Mutations in a minibinder directed at an Actinomycetes helix-turn-helix protein

The starting design is an 83-residue minibinder, modelled with its first two helices lying against a helical surface of its target, a DNA-binding helix-turn-helix protein from Actinomycetes.

Target: MTLNREQALQAFAEPRRRVILELVAENELPAGQISSQFSDVSASAVSQHLRVLKDVGLLVERRDGARRLYRADTDALEELRSYLNDLWASSLKVAQSITEAEHRGDADEQREVG

Starting design: SKEFVELTAMVTFLYAVAEVVKTKNLTKEDFEALRNLMKKAKAIIKEVIRENEGDSSDEILRKIRRKIEETIRSDPELEKIFQ

Co-folded model of the target and the binder:
Amino acid sequence: MTLNREQALQAFAEPRRRVILELVAENELPAGQISSQFSDVSASAVSQHLRVLKDVGLLVERRDGARRLYRADTDALEELRSYLNDLWASSLKVAQSITEAEHRGDADEQREVG
Amino acid sequence: SKEFVELTAMVTFLYAVAEVVKTKNLTKEDFEALRNLMKKAKAIIKEVIRENEGDSSDEILRKIRRKIEETIRSDPELEKIFQ
């Protein structure tokens, strides 16, 4: 299943969407049952969270007659984890590049052919 | 699952670091301290998950957050960065 990785990361960073994903990580639940877990969030707001999670690829929807059942996409979550490991390394690389540029800009003892 | 807890811990930590990098004027020394924290945080996440397989996801995440916060408090440069 193809994951929109950047949007999936942003979707996953929202705490309520993480609660939803955890609720349906090992269980398939209908929207009403998911909504009932939130006393201070409207059913329409939960429905929007479900749509966002489905659209970014973290949630799978299945029709069961007239109702819809939701489950976390385990493969997509693993793909997101892989993407985060890459982002983690990229953050260190960006910081390293900034440090090297500052050091080179103030020194003339090392003239690099460039 | 352990993968879900790891993912949650990684995302919340990375967003905290990204916020600091975005909003603060960091020196070369600050970036080096953050780089070391990134290494320690990854080790902490893996270690806590491995050592507490019987705990709930919330308990494991709370322990991870506490250990990372302790690491930050033990380093004056990091403590200043994350004020």

On binder helix 1, F4, L7 and V11 cover a hydrophobic patch that includes target F12, L21, L80 and L84, while E6 forms a salt bridge with target R81. Binder M10, F13 and L14 gather around target W88, joined from helix 2 by M38 and K42, the latter also hydrogen-bonding to target N85.

All structures and outcomes here are computed predictions, untested by experiment. Each mutant is made from the working design, the best so far, and compared with it.

1. Per the model, L7F probably lowers affinity. The phenylalanine meets the same target residues as the leucine (F12, L80, R81 and L84), but binder K42 loses its hydrogen bond to target N85. The rigid ring may be too bulky for this site, shifting the helices.

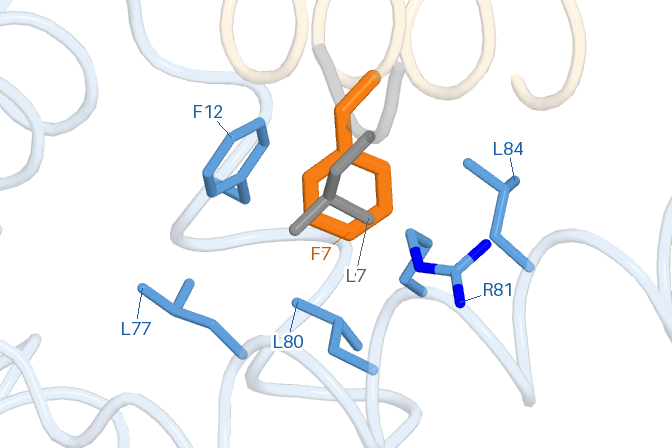
L7F, with the old side chain gray, the new one orange, and target F12, L77, L80, R81 and L84 blue. Dashes in these pictures mark polar contacts in a single prediction; the discussion ignores those that don't recur across predictions.

2. Relative to the working design, L7F with M38T is predicted to bind far worse. No reliable binding arrangement emerges. Threonine may be too short to replace methionine against target W88 and L92, compounding the cost of L7F.

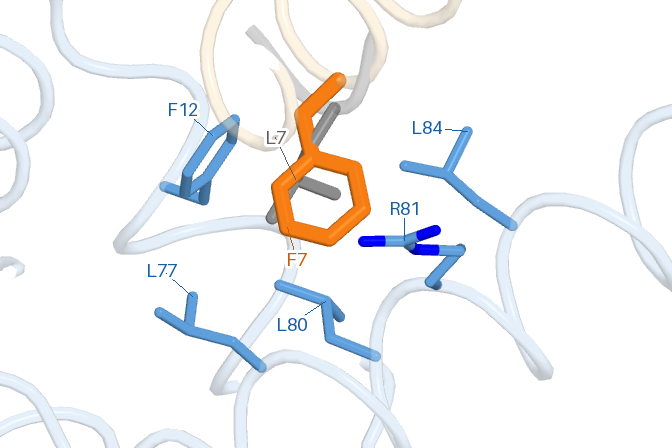
The L7F site of the double mutant, with target F12, L80 and L84.

3. The F4L mutant and the working design are predicted to bind about equally, so F4 stays. Leucine keeps the contacts with target F12, L21 and E22 and adds L77, while binder M38 reaches target S91. An aromatic ring seems dispensable at position 4.

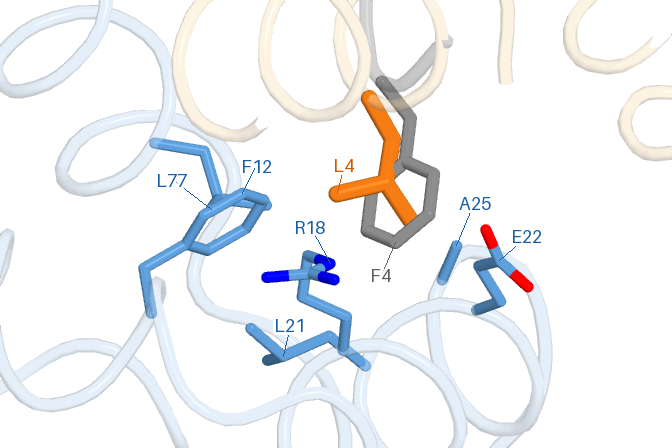
F4L beside target F12, L21, E22 and L77.

4. Per the model, F13Y with F31Y probably leaves affinity much the same, and neither is kept. Binder Y13 still rests on target W88, while Y31, on helix 2, trades target A95 and I98 for L92. Binder K42 loses its hydrogen bond, suggesting that this bond is not essential.

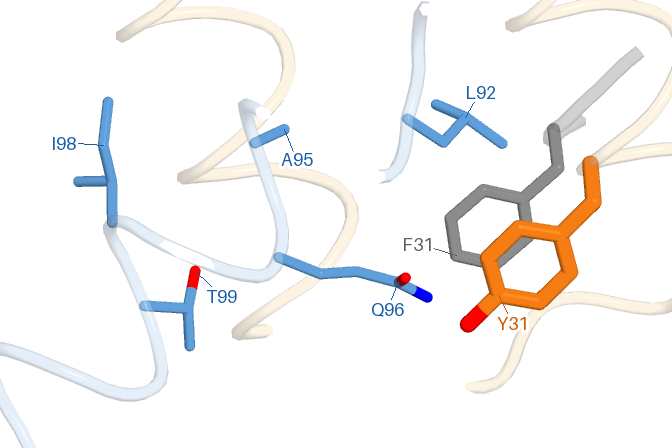
F31Y with target L92, A95 and I98.

5. Compared with the working design, M10N is predicted to bind worse. Methionine spans target L84, N85 and W88, whereas asparagine reaches only W88, and the hydrogen bond from binder K42 also goes. A short polar side chain likely covers this largely nonpolar surface poorly.

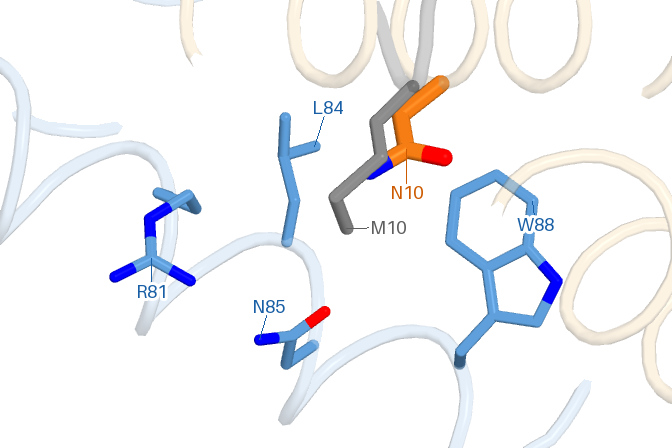
M10N near target L84, N85 and W88.

6. The mutant carrying F4I and M10R is expected to bind about as well as the working design, which stands. Isoleucine exchanges target F12 for L77. Arginine retains target L84 and W88 and hydrogen-bonds to N85, as binder K42 ceases to. Its long aliphatic stem may substitute for methionine in a way asparagine cannot.

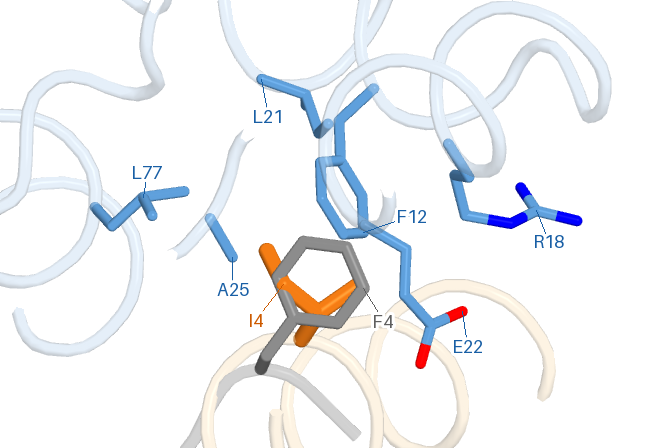
F4I among target F12, L21, E22 and L77.

7. Per the model, E6K with K42E probably reduces affinity. Binder position 6 loses its salt bridge to target R81, and position 42 still lies against target W88 but no longer bonds to N85. Lysine near arginine is plausibly repulsive, although the two charge reversals cannot be judged separately.

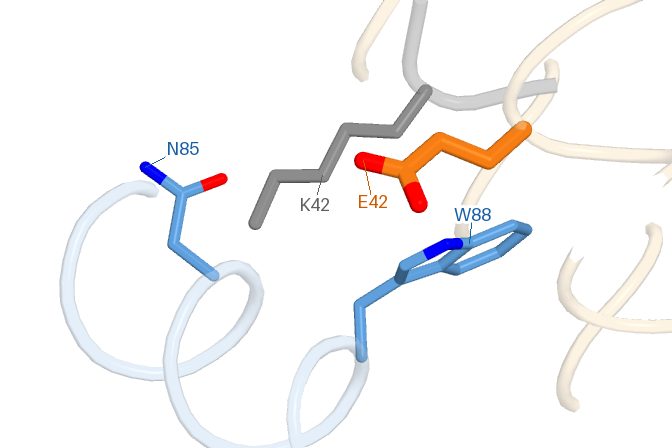
K42E beside target N85 and W88.

8. Relative to the working design, L7K is predicted to bind far worse. The binder can no longer be placed with confidence. Leucine sits among target F12, L80 and L84, where burying a charge would likely be costly.

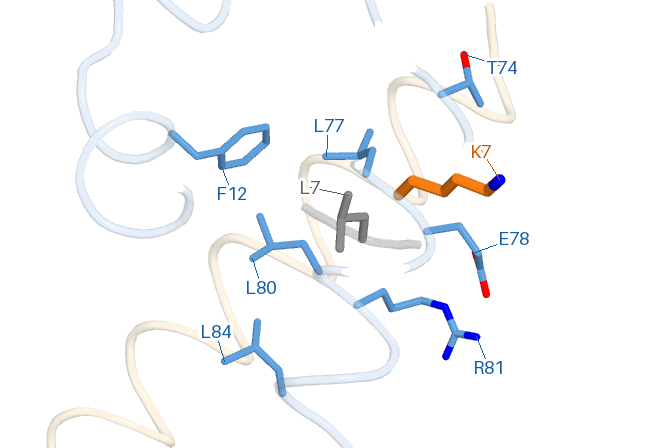
L7K amid target F12, L77, L80, R81 and L84.

9. With M10I and V11A, modelled binding is much weaker than in the working design, and the geometry of the complex is uncertain. Alanine presumably underfills the space valine occupies against target L9, F12, A13 and L84, while branched isoleucine may lack methionine's reach toward target W88. Either mutation could be responsible.

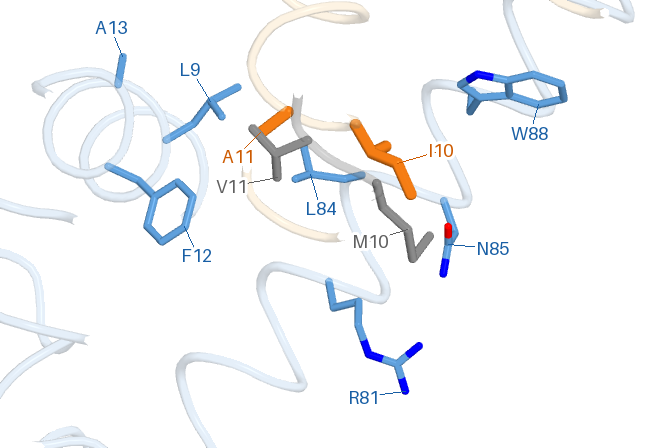
M10I and V11A with target L9, F12, A13, L84 and W88.

10. Per the model, E6A with K42V probably lowers affinity. The salt bridge to target R81 and the hydrogen bond to target N85 both vanish, though valine still touches target W88. No charge is reversed here, so simply removing these two side chains' interactions appears enough to do harm.

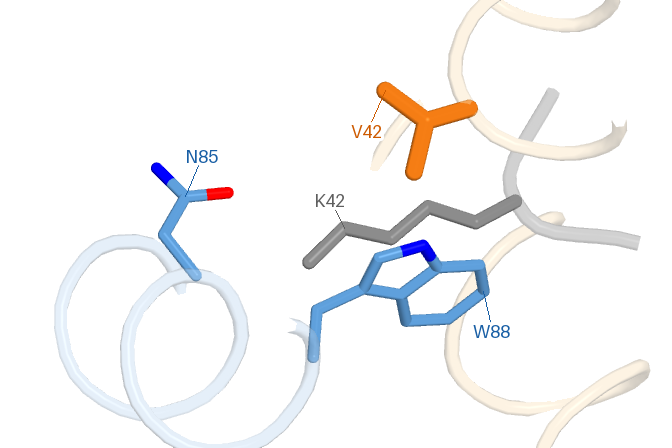
K42V next to target N85 and W88.

11. Against the working design, F4N with L7N is expected to bind far worse. The prediction yields no dependable complex. Both original side chains contact target F12 and nearby leucines, a surface unlikely to satisfy the hydrogen-bonding needs of two amides.

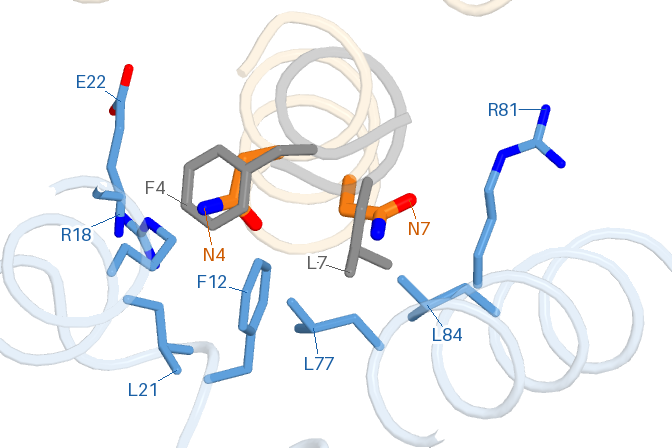
F4N and L7N with target F12, L21, L77 and L84.

12. The F13I and M38Q double mutant roughly matches the working design in predicted binding and is not carried forward. Both positions stay on target W88. Glutamine gives up target L92 but hydrogen-bonds to S91, perhaps in compensation, while binder L14 loses contact with target W88.

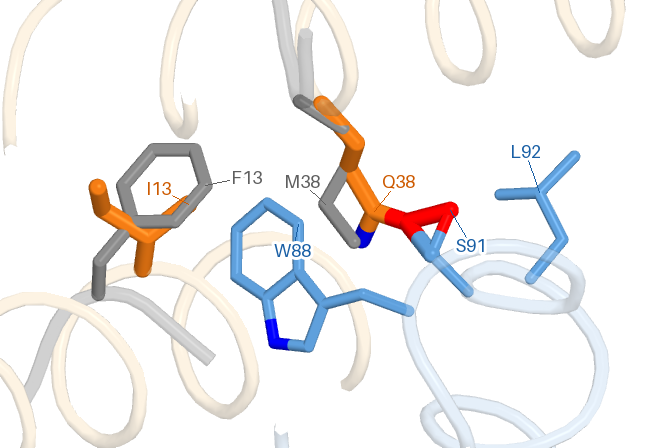
F13I and M38Q with target W88, S91 and L92.

13. Per the model, E3N probably has little effect on affinity, and the working design stands. The glutamate, near the start of helix 1, has no steady partner; asparagine hydrogen-bonds to target E78 and R81 and leans on the latter. The cost of shedding water, or the accompanying loss of the binder K42 hydrogen bond, may offset these gains.

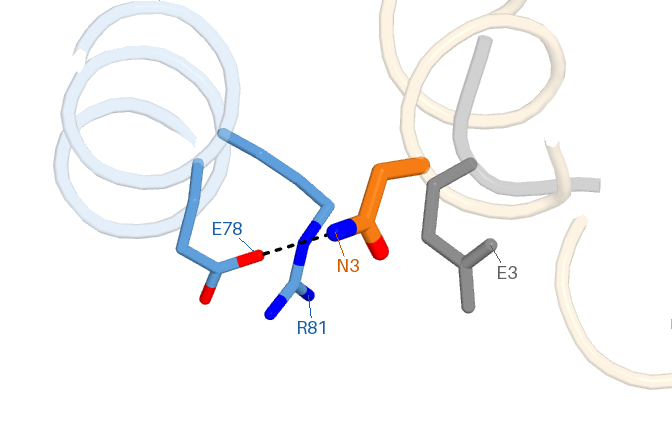
E3N beside target E78 and R81.

14. Relative to the working design, E3L is predicted to bind far better, and this mutant becomes the working design. Leucine settles against target L77, E78 and R81, and binder E6 now also packs against R81. Leucine probably extends the hydrophobic interface over target L77 and the aliphatic stems of the two charged residues, something asparagine is poorly suited to do.

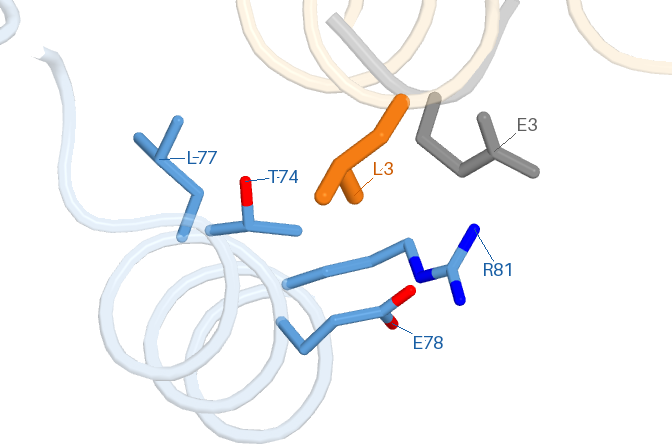
E3L with target T74, L77, E78 and R81.

15. With T8S and K39I added, computed binding is tighter than in the working design, and both are kept. Serine only grazes target F12 and R18, where threonine rested on R18, and binder T12 gains a hydrogen bond to that arginine. On helix 2, isoleucine sits against target L92, which lysine scarcely reached. Binder R35 and M38 gain contacts with target Q96 and L92 respectively, while binder L14 loses one with target L87. Better coverage of L92, more room for R18, or both may explain the gain.

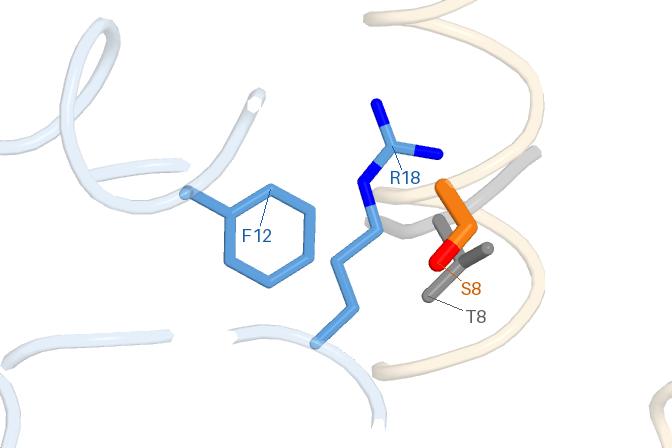
T8S near target F12 and R18.

16. Per the model, F4I with F31I probably boosts affinity, and both join the working design. Binder I4 keeps target F12 and L21 and exchanges the charged R18 and E22 for L77. Binder I31 touches target A95 as well as I98. Compact aliphatic side chains may fit these nonpolar spots better, but neither mutation is isolated, and F4I was earlier part of a neutral pair.

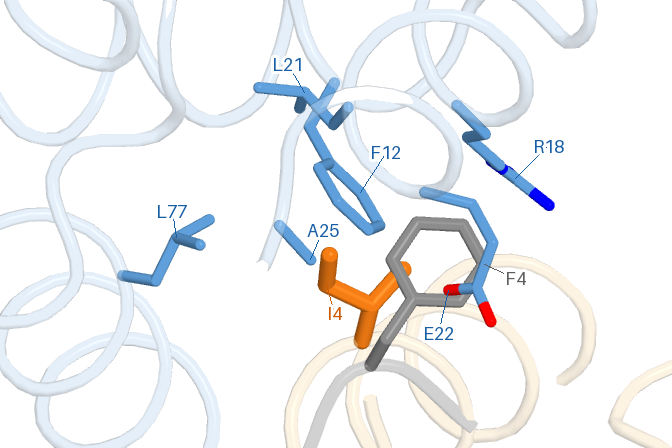
F4I with target F12, R18, L21, E22 and L77.

The best design overall carries E3L, F4I, T8S, F31I and K39I. It is predicted to bind far better than the starting design, with a confidently modelled interface.

Final design: SKLIVELSAMVTFLYAVAEVVKTKNLTKEDIEALRNLMIKAKAIIKEVIRENEGDSSDEILRKIRRKIEETIRSDPELEKIFQ

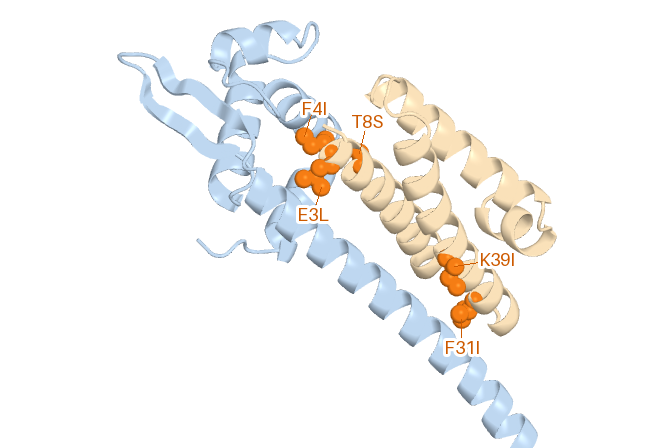
The final complex, with the target pale blue, the binder pale orange and the mutated side chains as orange spheres.

The predictions favor a continuous aliphatic face on binder helix 1, with L3, I4, L7 and V11 covering the target surface around F12, L21, L77 and L84. Leucine at position 3 gives the clearest single gain. Binder position 10 appears to need a long side chain reaching target L84 and W88, while positions 13 and 38 tolerate the tested replacements that preserve contact with W88. Isoleucines at binder positions 31 and 39, facing target A95, I98 and L92, and serine at position 8 are favored, though each only as part of a pair.

The predictions also favor retaining binder E6 and K42, with the salt bridge to target R81 likely mattering more than the hydrogen bond to N85. They disfavor a ring or a positive charge at binder position 7, asparagine at 10 or at both 4 and 7, M10I combined with V11A, and M38T added to L7F.